Shaping an antibody against a plant cupin domain

A tryptophan on a beta strand marks this site on the (S)-ureidoglycine aminohydrolase cupin domain-containing protein from Mesangiospermae, amid hydrophobic and charged neighbours. The binder is an antibody Fv. Every structure and binding effect here comes from computation, not measurement.

Target: MATITMTPPWSSFSMKSSSREHKNSGSCSRLCQSIKAMRIEKPLEELYNVRVERNVSKERLAELGVSKWSVWKTGKCKLPWDWHVDQLVYIEEGEVRVVPEGSERFMRFVAGDLVRYPKWFEADLWFNDFYQERYKFRAYGDD

Starting antibody: VH: QITLKESGPTLVKPTQTLTLTCTFSGFSLDDDDDTFSWIRQPPGKALEWLASINDDDSKRYNPSLKSRLTVTKDTSKNQVVLTMTNMDPVDTATYYCAREEFFTFEYWGQGTLVTVSS VL: DIQMTQSPSSLSTSVGDRVTITCRASQDIDILLAWYQQKPGKAPKLLIYDASKLQSGVASRFSGSGSGTDFTFTISSLQPEDVATYFCQQSYVLLYTFGQGTKLEIK

Here is the predicted structure of the unmutated complex.
């Protein structure tokens, strides 16, 4: 894992977000309620309110100011994460597989994707090779 | 360097409870998040995934067997334990523990054959 | 559950021959398929993941291809040490399921 990159903040960066300390039992109960009330084969992104734009244009990236966002890199690893604030992520290289807490399915995001992870989302993030993203936490009132 | 080894009884009687222990070593838990799984293979048949346990103690079970399975972990002993209740002759199989990595199984124990018969 | 069906069930061929084994999933699993080799009395060995990616330390004569529901595993030139049973595994859902296996023998 660490043999691909010696990036010092990769594990500590996810730890510094401190979002992992929050326990939110509500996400499981919302999923269970959805299953009882309707057709259960919704896209996983819709069930967890994770938004994705694929193959984002250079104009869109410039509009968002992605070149000024923070950079995060990792290699092969698995990281549990809790979001205590919305996060925008643009994936520059590699792939992440996102396994929501309690789910038997996962989302797959690749280079060129712009992803918004919502506040209170809990998941395991899986990486099998070098991965680099740019990210921005949504400041209070940015919505 | 990474090793996994299954231990437990090789013969159980129908209705008895099987307890198997996997002892692991050869890597640092400080730097990695580990998922361990139990997988069985009846003689001449396909592998069947039974259960997994993550480093944070969250667990997954094969739904067809969930009522009969319990997986636990003792990090102080570097052990993962599988308990399977109400054994039946159809449960005769080689039982493996394995380390799950990126949705596949790269590291396996050598397996232990458990025979269920009167 | 996602059913994985392999073909053929067994195969007997000569050293140096090209070997092809197929695996079919009961639903679209994207590229989320692995291939294992299992020799008699031994645990499985991972050869290929994500349909086509060769695991570290695995000989280059092994390869895989496919996406969706139809996958192919190939040994370009069969060697004596390749006598084994070969399995596919899907990881599209975390209820992992395995193919029934293809037993490969040398004439």
């Amino acid at each position: 894992m660490a043999t691909i990159t010696m990036t010092p903040p990769w594990s500590s960066f996810s730890m510094k977000s401190s979002s992992r300390e929050h326990k939110n039992s509500g996400s499981c109960s919302r999923l269970c309620q959805s299953i009882k009330a309707m057709r259960i084969e919704k896209p996983l992104e819709e069930l967890y309110n994770v938004r994705v734009e694929r193959n984002v244009s250079k104009e869109r990236l410039a509009e968002l100011g992605v070149s000024k966002w923070s950079v995060w890199k990792t290699g092969k690893c698995k990281l549990p994460w809790d979001w205590h604030v919305d996060q925008l992520v643009y994936i520059e290289e590699g792939e992440v597989r996102v396994v929501p807490e309690g789910s038997e399915r996962f989302m797959r995001f690749v280079a060129g994707d712009l992803v918004r992870y919502p506040k209170w989302f809990e998941a395991d993030l899986w990486f099998n090779d070098f991965y680099q993203e740019r990210y921005k936490f949504r400041a209070y009132g940015d919505d | 360097q990474i090793t996994l080894k299954e231990s437990g009884p090789t013969l159980v009687k129908p209705t008895q409870t099987l307890t198997l222990t996997c002892t692991f070593s050869g890597f640092s838990l400080d730097d990695d998040d580990d998922t361990f799984s139990w997988i069985r293979q009846p003689p001449g048949k396909a592998l069947e995934w039974l259960a997994s346990i993550n480093d944070d103690d969250s667990k997954r079970y094969n739904p067809s067997l969930k009522s009969r399975l319990t997986v636990t972990k003792d990090t102080s002993k570097n052990q993962v334990v599988l308990t399977m209740t109400n054994m039946d002759p159809v449960d005769t199989a080689t039982y493996y523990c394995a380390r799950e990595e990126f949705f596949t199984f790269e590291y396996w124990g050598q397996g232990t054959l458990v025979t269920v018969s009167s | 559950d996602i059913q994985m069906t392999q073909s053929p069930s067994s195969l007997s061929t000569s050293v140096g021959d090209r070997v092809t084994i197929t695996c079919r999933a009961s639903q679209d699993i994207d590229i989320l398929l692995a291939w294992y080799q299992q020799k008699p009395g031994k645990a499985p060995k991972l050869l290929i993941y994500d349909a086509s990616k060769l695991q570290s330390g695995v000989a280059s004569r092994f390869s895989g291809s496919g996406s969706g529901t139809d996958f192919t595993f190939t040994i370009s030139s069969l060697q004596p040490e390749d006598v084994a049973t070969y399995f596919c595994q899907q990881s599209y859902v975390l209820l992992y399921t395995f193919g029934q296996g293809t037993k490969l023998e040398i004439k």

Numbering is sequential along each chain. Antibody residues are marked heavy or light, and all others belong to the target. Each step modifies the current lead, initially the starting antibody.

Problem 1. Does changing heavy phenylalanine 103 to leucine and light tyrosine 92 to phenylalanine compromise predicted binding?

Solution. Yes, severely. In the lead, heavy Phe103 of CDR-H3 rests against target Arg97, Val99, Phe106 and Trp126, while light Tyr92 only grazes Phe106. The variant has no reliable pose. Leucine may fill this aromatic patch poorly, though neither change is tested alone.

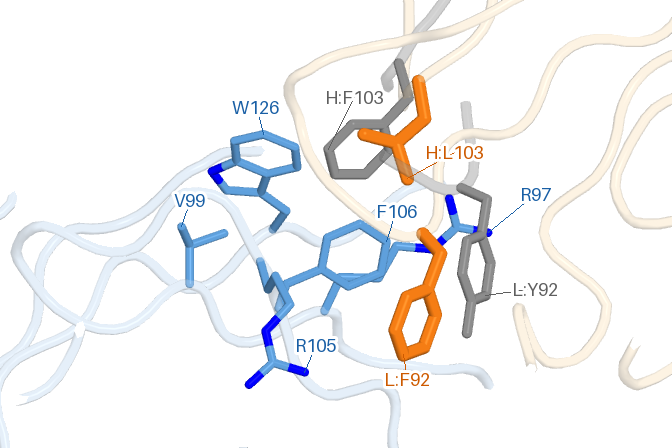
Heavy Leu103 and light Phe92 near target Arg97, Phe106 and Trp126, with old side chains gray, new ones orange and target residues blue. The close-ups each come from a single predicted structure, whose polar contacts are dashed; a bond that most other predictions lack is treated as absent in the text.

Problem 2. What is the expected effect on affinity of heavy asparagine 54 to tryptophan with heavy aspartate 55 to asparagine?

Solution. A decrease. In CDR-H2, heavy Asn54 brushes target Lys78 and Asp124, and heavy Asp55 has no lasting contact. The variant's placement is uncertain, so contacts cannot show whether added bulk or lost charge matters.

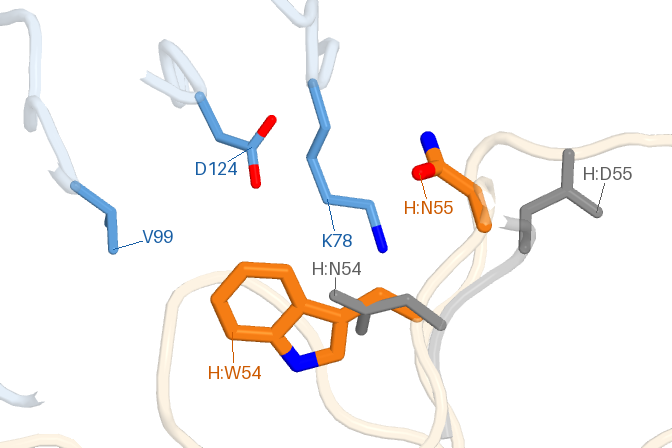
Heavy Trp54 and Asn55 with target Lys78, Val99 and Asp124.

Problem 3. Describe predicted affinity after changing heavy phenylalanine 102 to asparagine, heavy phenylalanine 103 to aspartate and light leucine 94 to isoleucine.

Solution. It falls sharply, and no dependable pose remains. Heavy Phe102 lies against target Arg97, Trp126, Phe127 and Asn128, and light Leu94 shares a backbone hydrogen bond with Glu104. Replacing both rings with small polar groups probably strips away central hydrophobic packing.

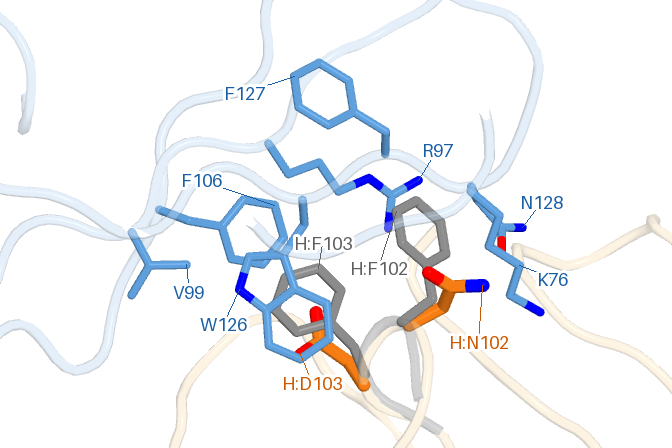
Heavy Asn102 and Asp103, overlaid on the earlier pose, with target Arg97, Phe106 and Trp126.

Problem 4. Does changing heavy glutamate 106 to aspartate and light serine 91 to glycine weaken modelled binding?

Solution. Yes, greatly, leaving the pose unresolved. The original residues only skim target Lys76 and Phe106, respectively, so contacts do not explain the loss. The CDR3 loops may change shape.

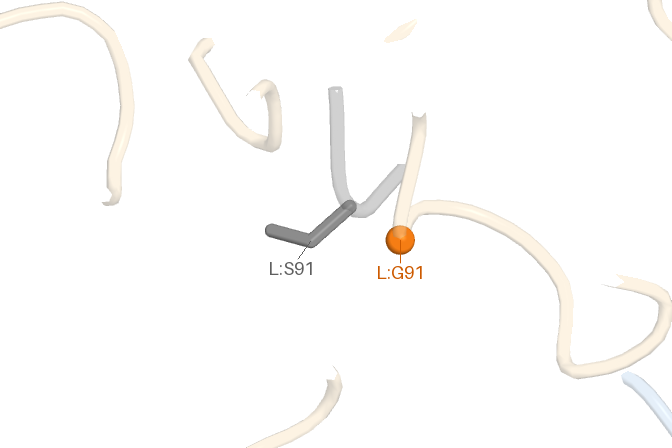
The change from light Ser91 to glycine.

Problem 5. What affinity shift is expected from heavy asparagine 54 to aspartate with heavy phenylalanine 102 to serine?

Solution. A large decrease, with no trustworthy pose. Heavy Asn54 makes little contact, so the likelier cause is that serine cannot cover target Trp126 and Phe127 as the ring does.

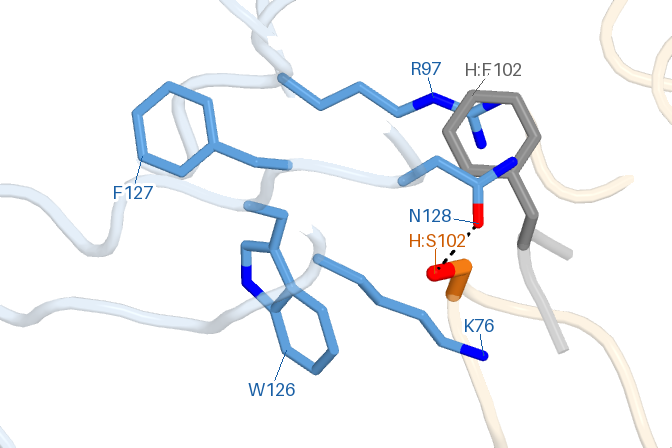
Heavy Ser102 with target Arg97, Trp126, Phe127 and Asn128.

Problem 6. Describe how predicted affinity responds to heavy phenylalanine 103 to methionine with light aspartate 50 to glutamate.

Solution. It drops steeply, and the new contacts are uncertain. Methionine is hydrophobic but lacks a flat ring to set against target Trp126. Glutamate keeps the charge of light Asp50, but its length may upset that residue's salt bridge to Arg97. Either could be responsible.

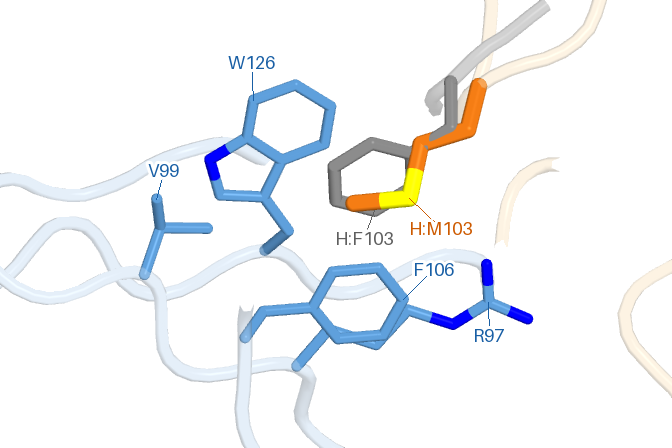
Heavy Met103 with target Arg97, Val99, Phe106 and Trp126.

Problem 7. Does changing light aspartate 30 to glutamine and light serine 91 to aspartate compromise computed binding?

Solution. Yes, badly, and the variant finds no settled position. Neutral glutamine cannot keep the salt bridge from light Asp30 to target Arg108. A charge at light 91, beside hydrophobic Phe106, may also be costly.

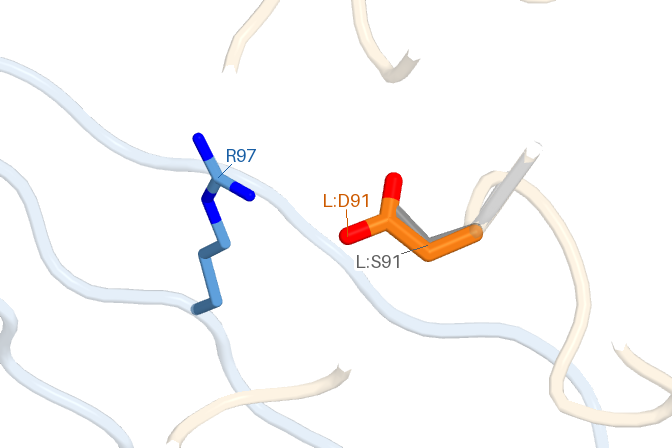
Light Asp91, overlaid on the earlier pose, with target Arg97.

Problem 8. What is the expected effect on affinity of heavy glutamate 106 to alanine, light aspartate 50 to phenylalanine and light tyrosine 92 to arginine?

Solution. A large decrease, without a clear pose. Phenylalanine cannot balance the charge of target Arg97, and the added arginine may be repelled by an already basic patch.

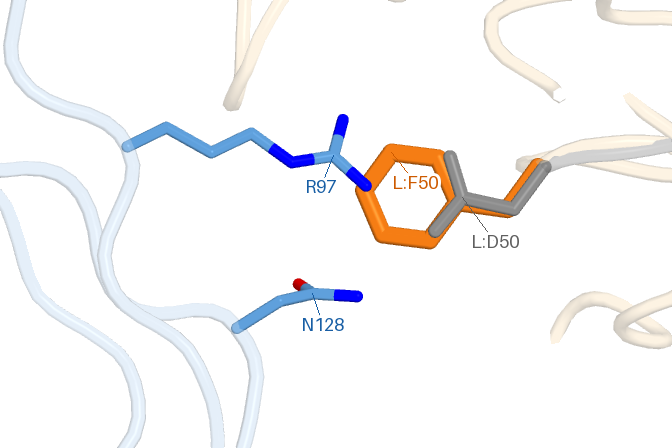
Light Phe50, set on the earlier pose, with target Arg97 and Asn128.

Problem 9. Describe predicted affinity after changing heavy phenylalanine 102 to tyrosine, light serine 91 to arginine and light tyrosine 92 to histidine.

Solution. It falls far, and the starting antibody remains the lead. With no reliable new pose, causes are tentative: the added hydroxyl may fit poorly near target Trp126, or arginine may crowd the space by Phe106.

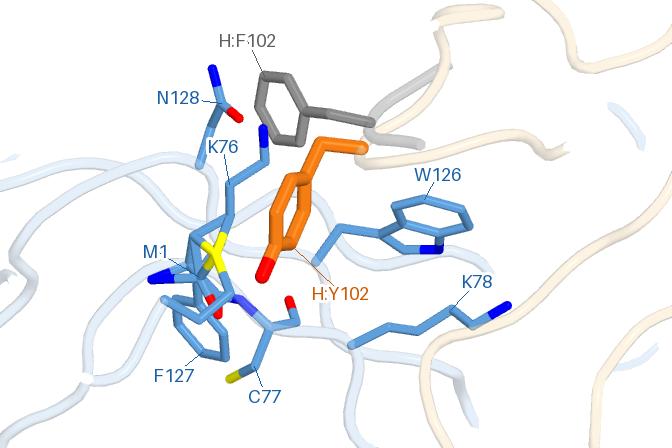
Heavy Tyr102, set on the earlier pose, with target Trp126, Phe127 and Asn128.

Problem 10. Does changing heavy asparagine 54 to tryptophan and heavy serine 58 to lysine compromise predicted binding?

Solution. No, it improves, and both changes enter the lead. Where asparagine hardly reaches the target, heavy Trp54 spreads across Lys78, Val99, Asp124 and Trp126. Heavy Ser58 has no steady partner, whereas lysine forms salt bridges with target Glu101 and Asp124. Elsewhere, heavy Thr35 meets Trp126, light Leu94 meets Val99, and heavy Arg60 hydrogen bonds to the Ser103 backbone.

The same tryptophan appears in the losing step 2, so its value seems to depend on its neighbours, perhaps on gaining heavy Lys58 or keeping heavy Asp55.

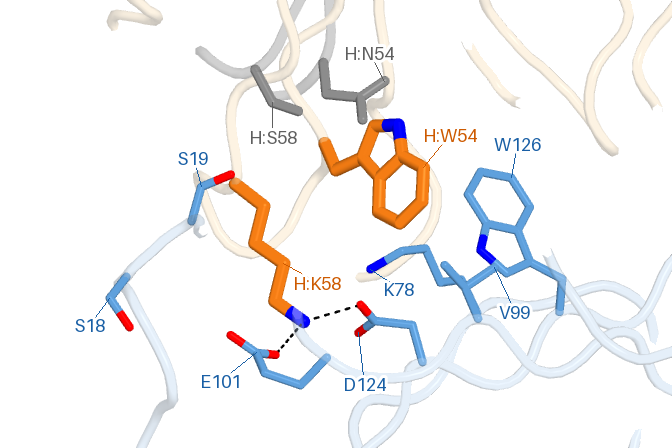
Heavy Trp54 and Lys58 with target Lys78, Val99, Glu101, Asp124 and Trp126.

Problem 11. What affinity shift is expected from light aspartate 30 to tryptophan, light aspartate 50 to alanine and light tyrosine 92 to glutamate?

Solution. A large decrease, and the complex cannot be placed reliably. The aspartates pair with target Arg108 and Arg97, respectively. Losing both bridges probably outweighs any benefit from an acid near Arg105, or from ending the repulsion between light Asp50 and target Glu95.

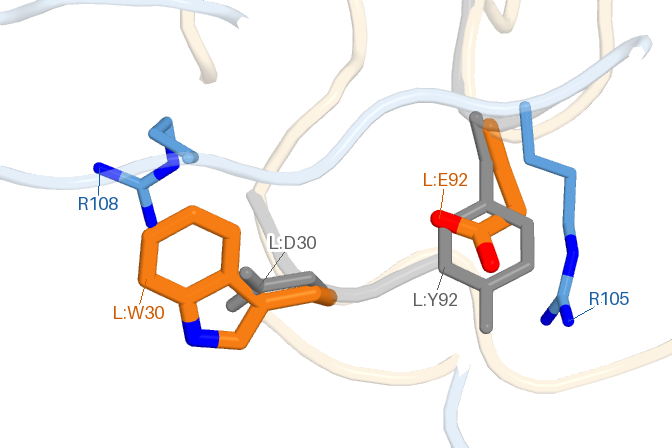
Light Trp30 and Glu92, overlaid on the earlier pose, with target Arg105 and Arg108.

Problem 12. Describe how predicted affinity responds to light aspartate 50 to tryptophan with light valine 93 to arginine.

Solution. It falls heavily, with no convincing pose. Target Arg97 again loses its acidic partner. Light Val93 lies against Arg105, so arginine there may add repulsion.

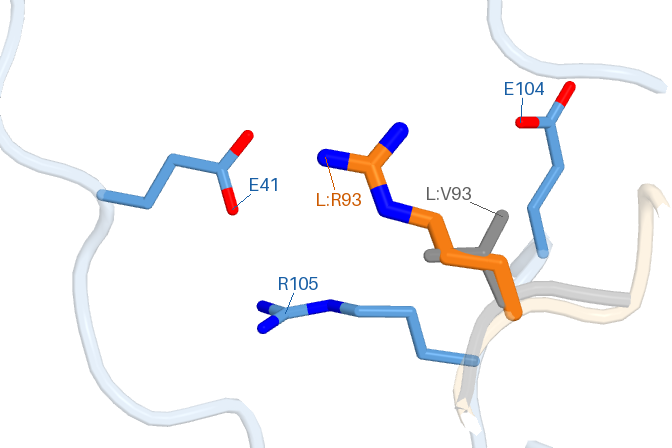
Light Arg93, set on the earlier pose, with target Glu104 and Arg105.

Problem 13. Does changing heavy aspartate 32 to asparagine and light leucine 32 to aspartate weaken modelled binding?

Solution. No, it improves, giving a new lead. Light Asp32 keeps leucine's contact with target Phe106 and adds a salt bridge to Arg108. Heavy Asn32 grazes Lys78 and Leu79, where aspartate has no stable contact. Heavy Asp55 and Asp56 settle against Lys78 and Pro80, respectively, while light Ile31 loses its packing with Arg108. The new bridge is a plausible cause, but it is not isolated.

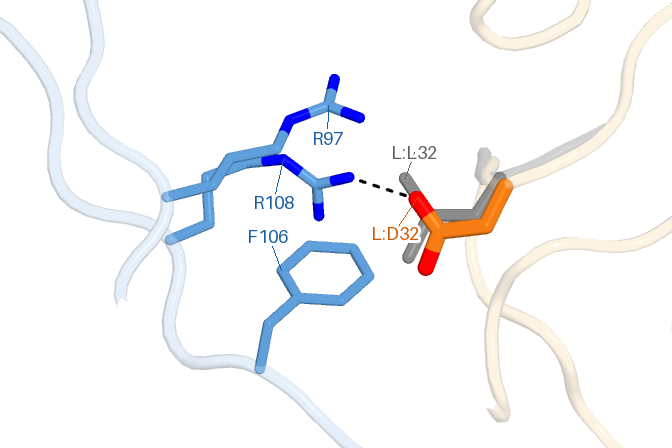
Light Asp32 with target Arg97, Phe106 and Arg108.

Problem 14. What is the expected effect on affinity of heavy aspartate 33 to threonine, heavy threonine 35 to isoleucine and light valine 93 to threonine?

Solution. An increase, and all three are kept. Heavy Asp33 only brushes target Cys77 and Lys78, while threonine fits against both and Trp126. Heavy Ile35 keeps the Trp126 contact with a more hydrophobic side chain. Light Thr93 turns a glancing touch on Arg105 into packing. Light Ile31 regains Arg108, although heavy Asp55, Asp56 and Lys58 lose some packing. Better cover around Trp126 may explain the net gain.

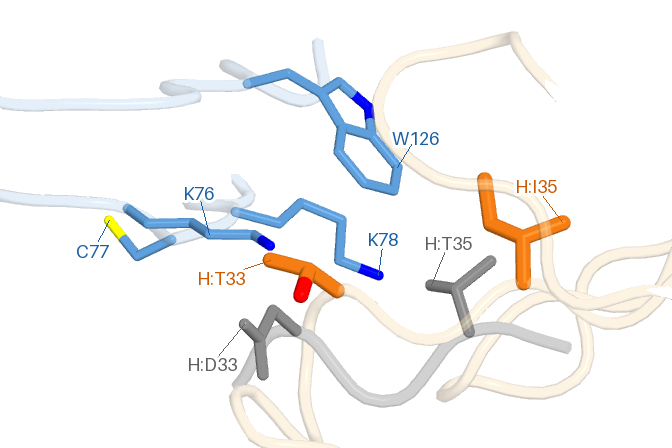
Heavy Thr33 and Ile35 with target Cys77, Lys78 and Trp126.

The best design combines steps 10, 13 and 14 and is predicted to bind far better than the start, with a confidently modelled interface.

Final antibody: VH: QITLKESGPTLVKPTQTLTLTCTFSGFSLDDNTDIFSWIRQPPGKALEWLASIWDDDKKRYNPSLKSRLTVTKDTSKNQVVLTMTNMDPVDTATYYCAREEFFTFEYWGQGTLVTVSS VL: DIQMTQSPSSLSTSVGDRVTITCRASQDIDIDLAWYQQKPGKAPKLLIYDASKLQSGVASRFSGSGSGTDFTFTISSLQPEDVATYFCQQSYTLLYTFGQGTKLEIK

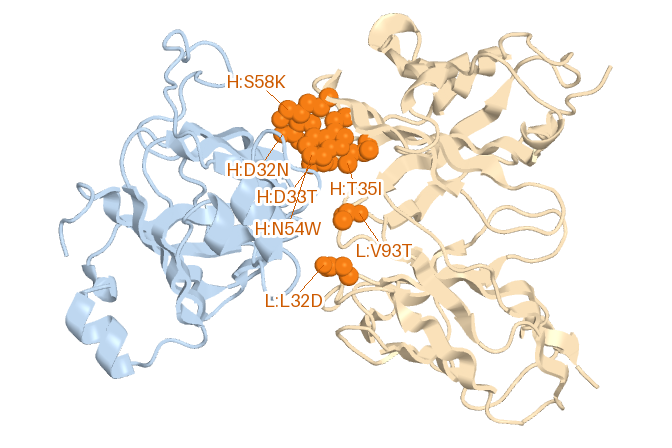
The final complex, with the target pale blue, the antibody pale orange and side chains that differ from the start as orange spheres.

The predictions favor a hydrophobic centre around target Trp126: phenylalanines at heavy 102 and 103, supported by heavy Trp54, Thr33 and Ile35. Around it they favor complementary charges. Light Asp30 and Asp32 pair with target Arg108, light Asp50 with Arg97, heavy Glu101 with Lys76, heavy Asp55 and Asp56 with Lys78, and heavy Lys58 with target Glu101 and Asp124. Light Tyr92, Thr93 and Leu94 hold the target loop at Glu104 and Arg105 through packing and hydrogen bonds.

They argue against replacing either CDR-H3 phenylalanine, light Asp30 or light Asp50, and suggest caution at light Ser91, light Tyr92 and heavy Glu106. Every variant altering these is predicted to bind far worse, although each carries other changes that could share the blame.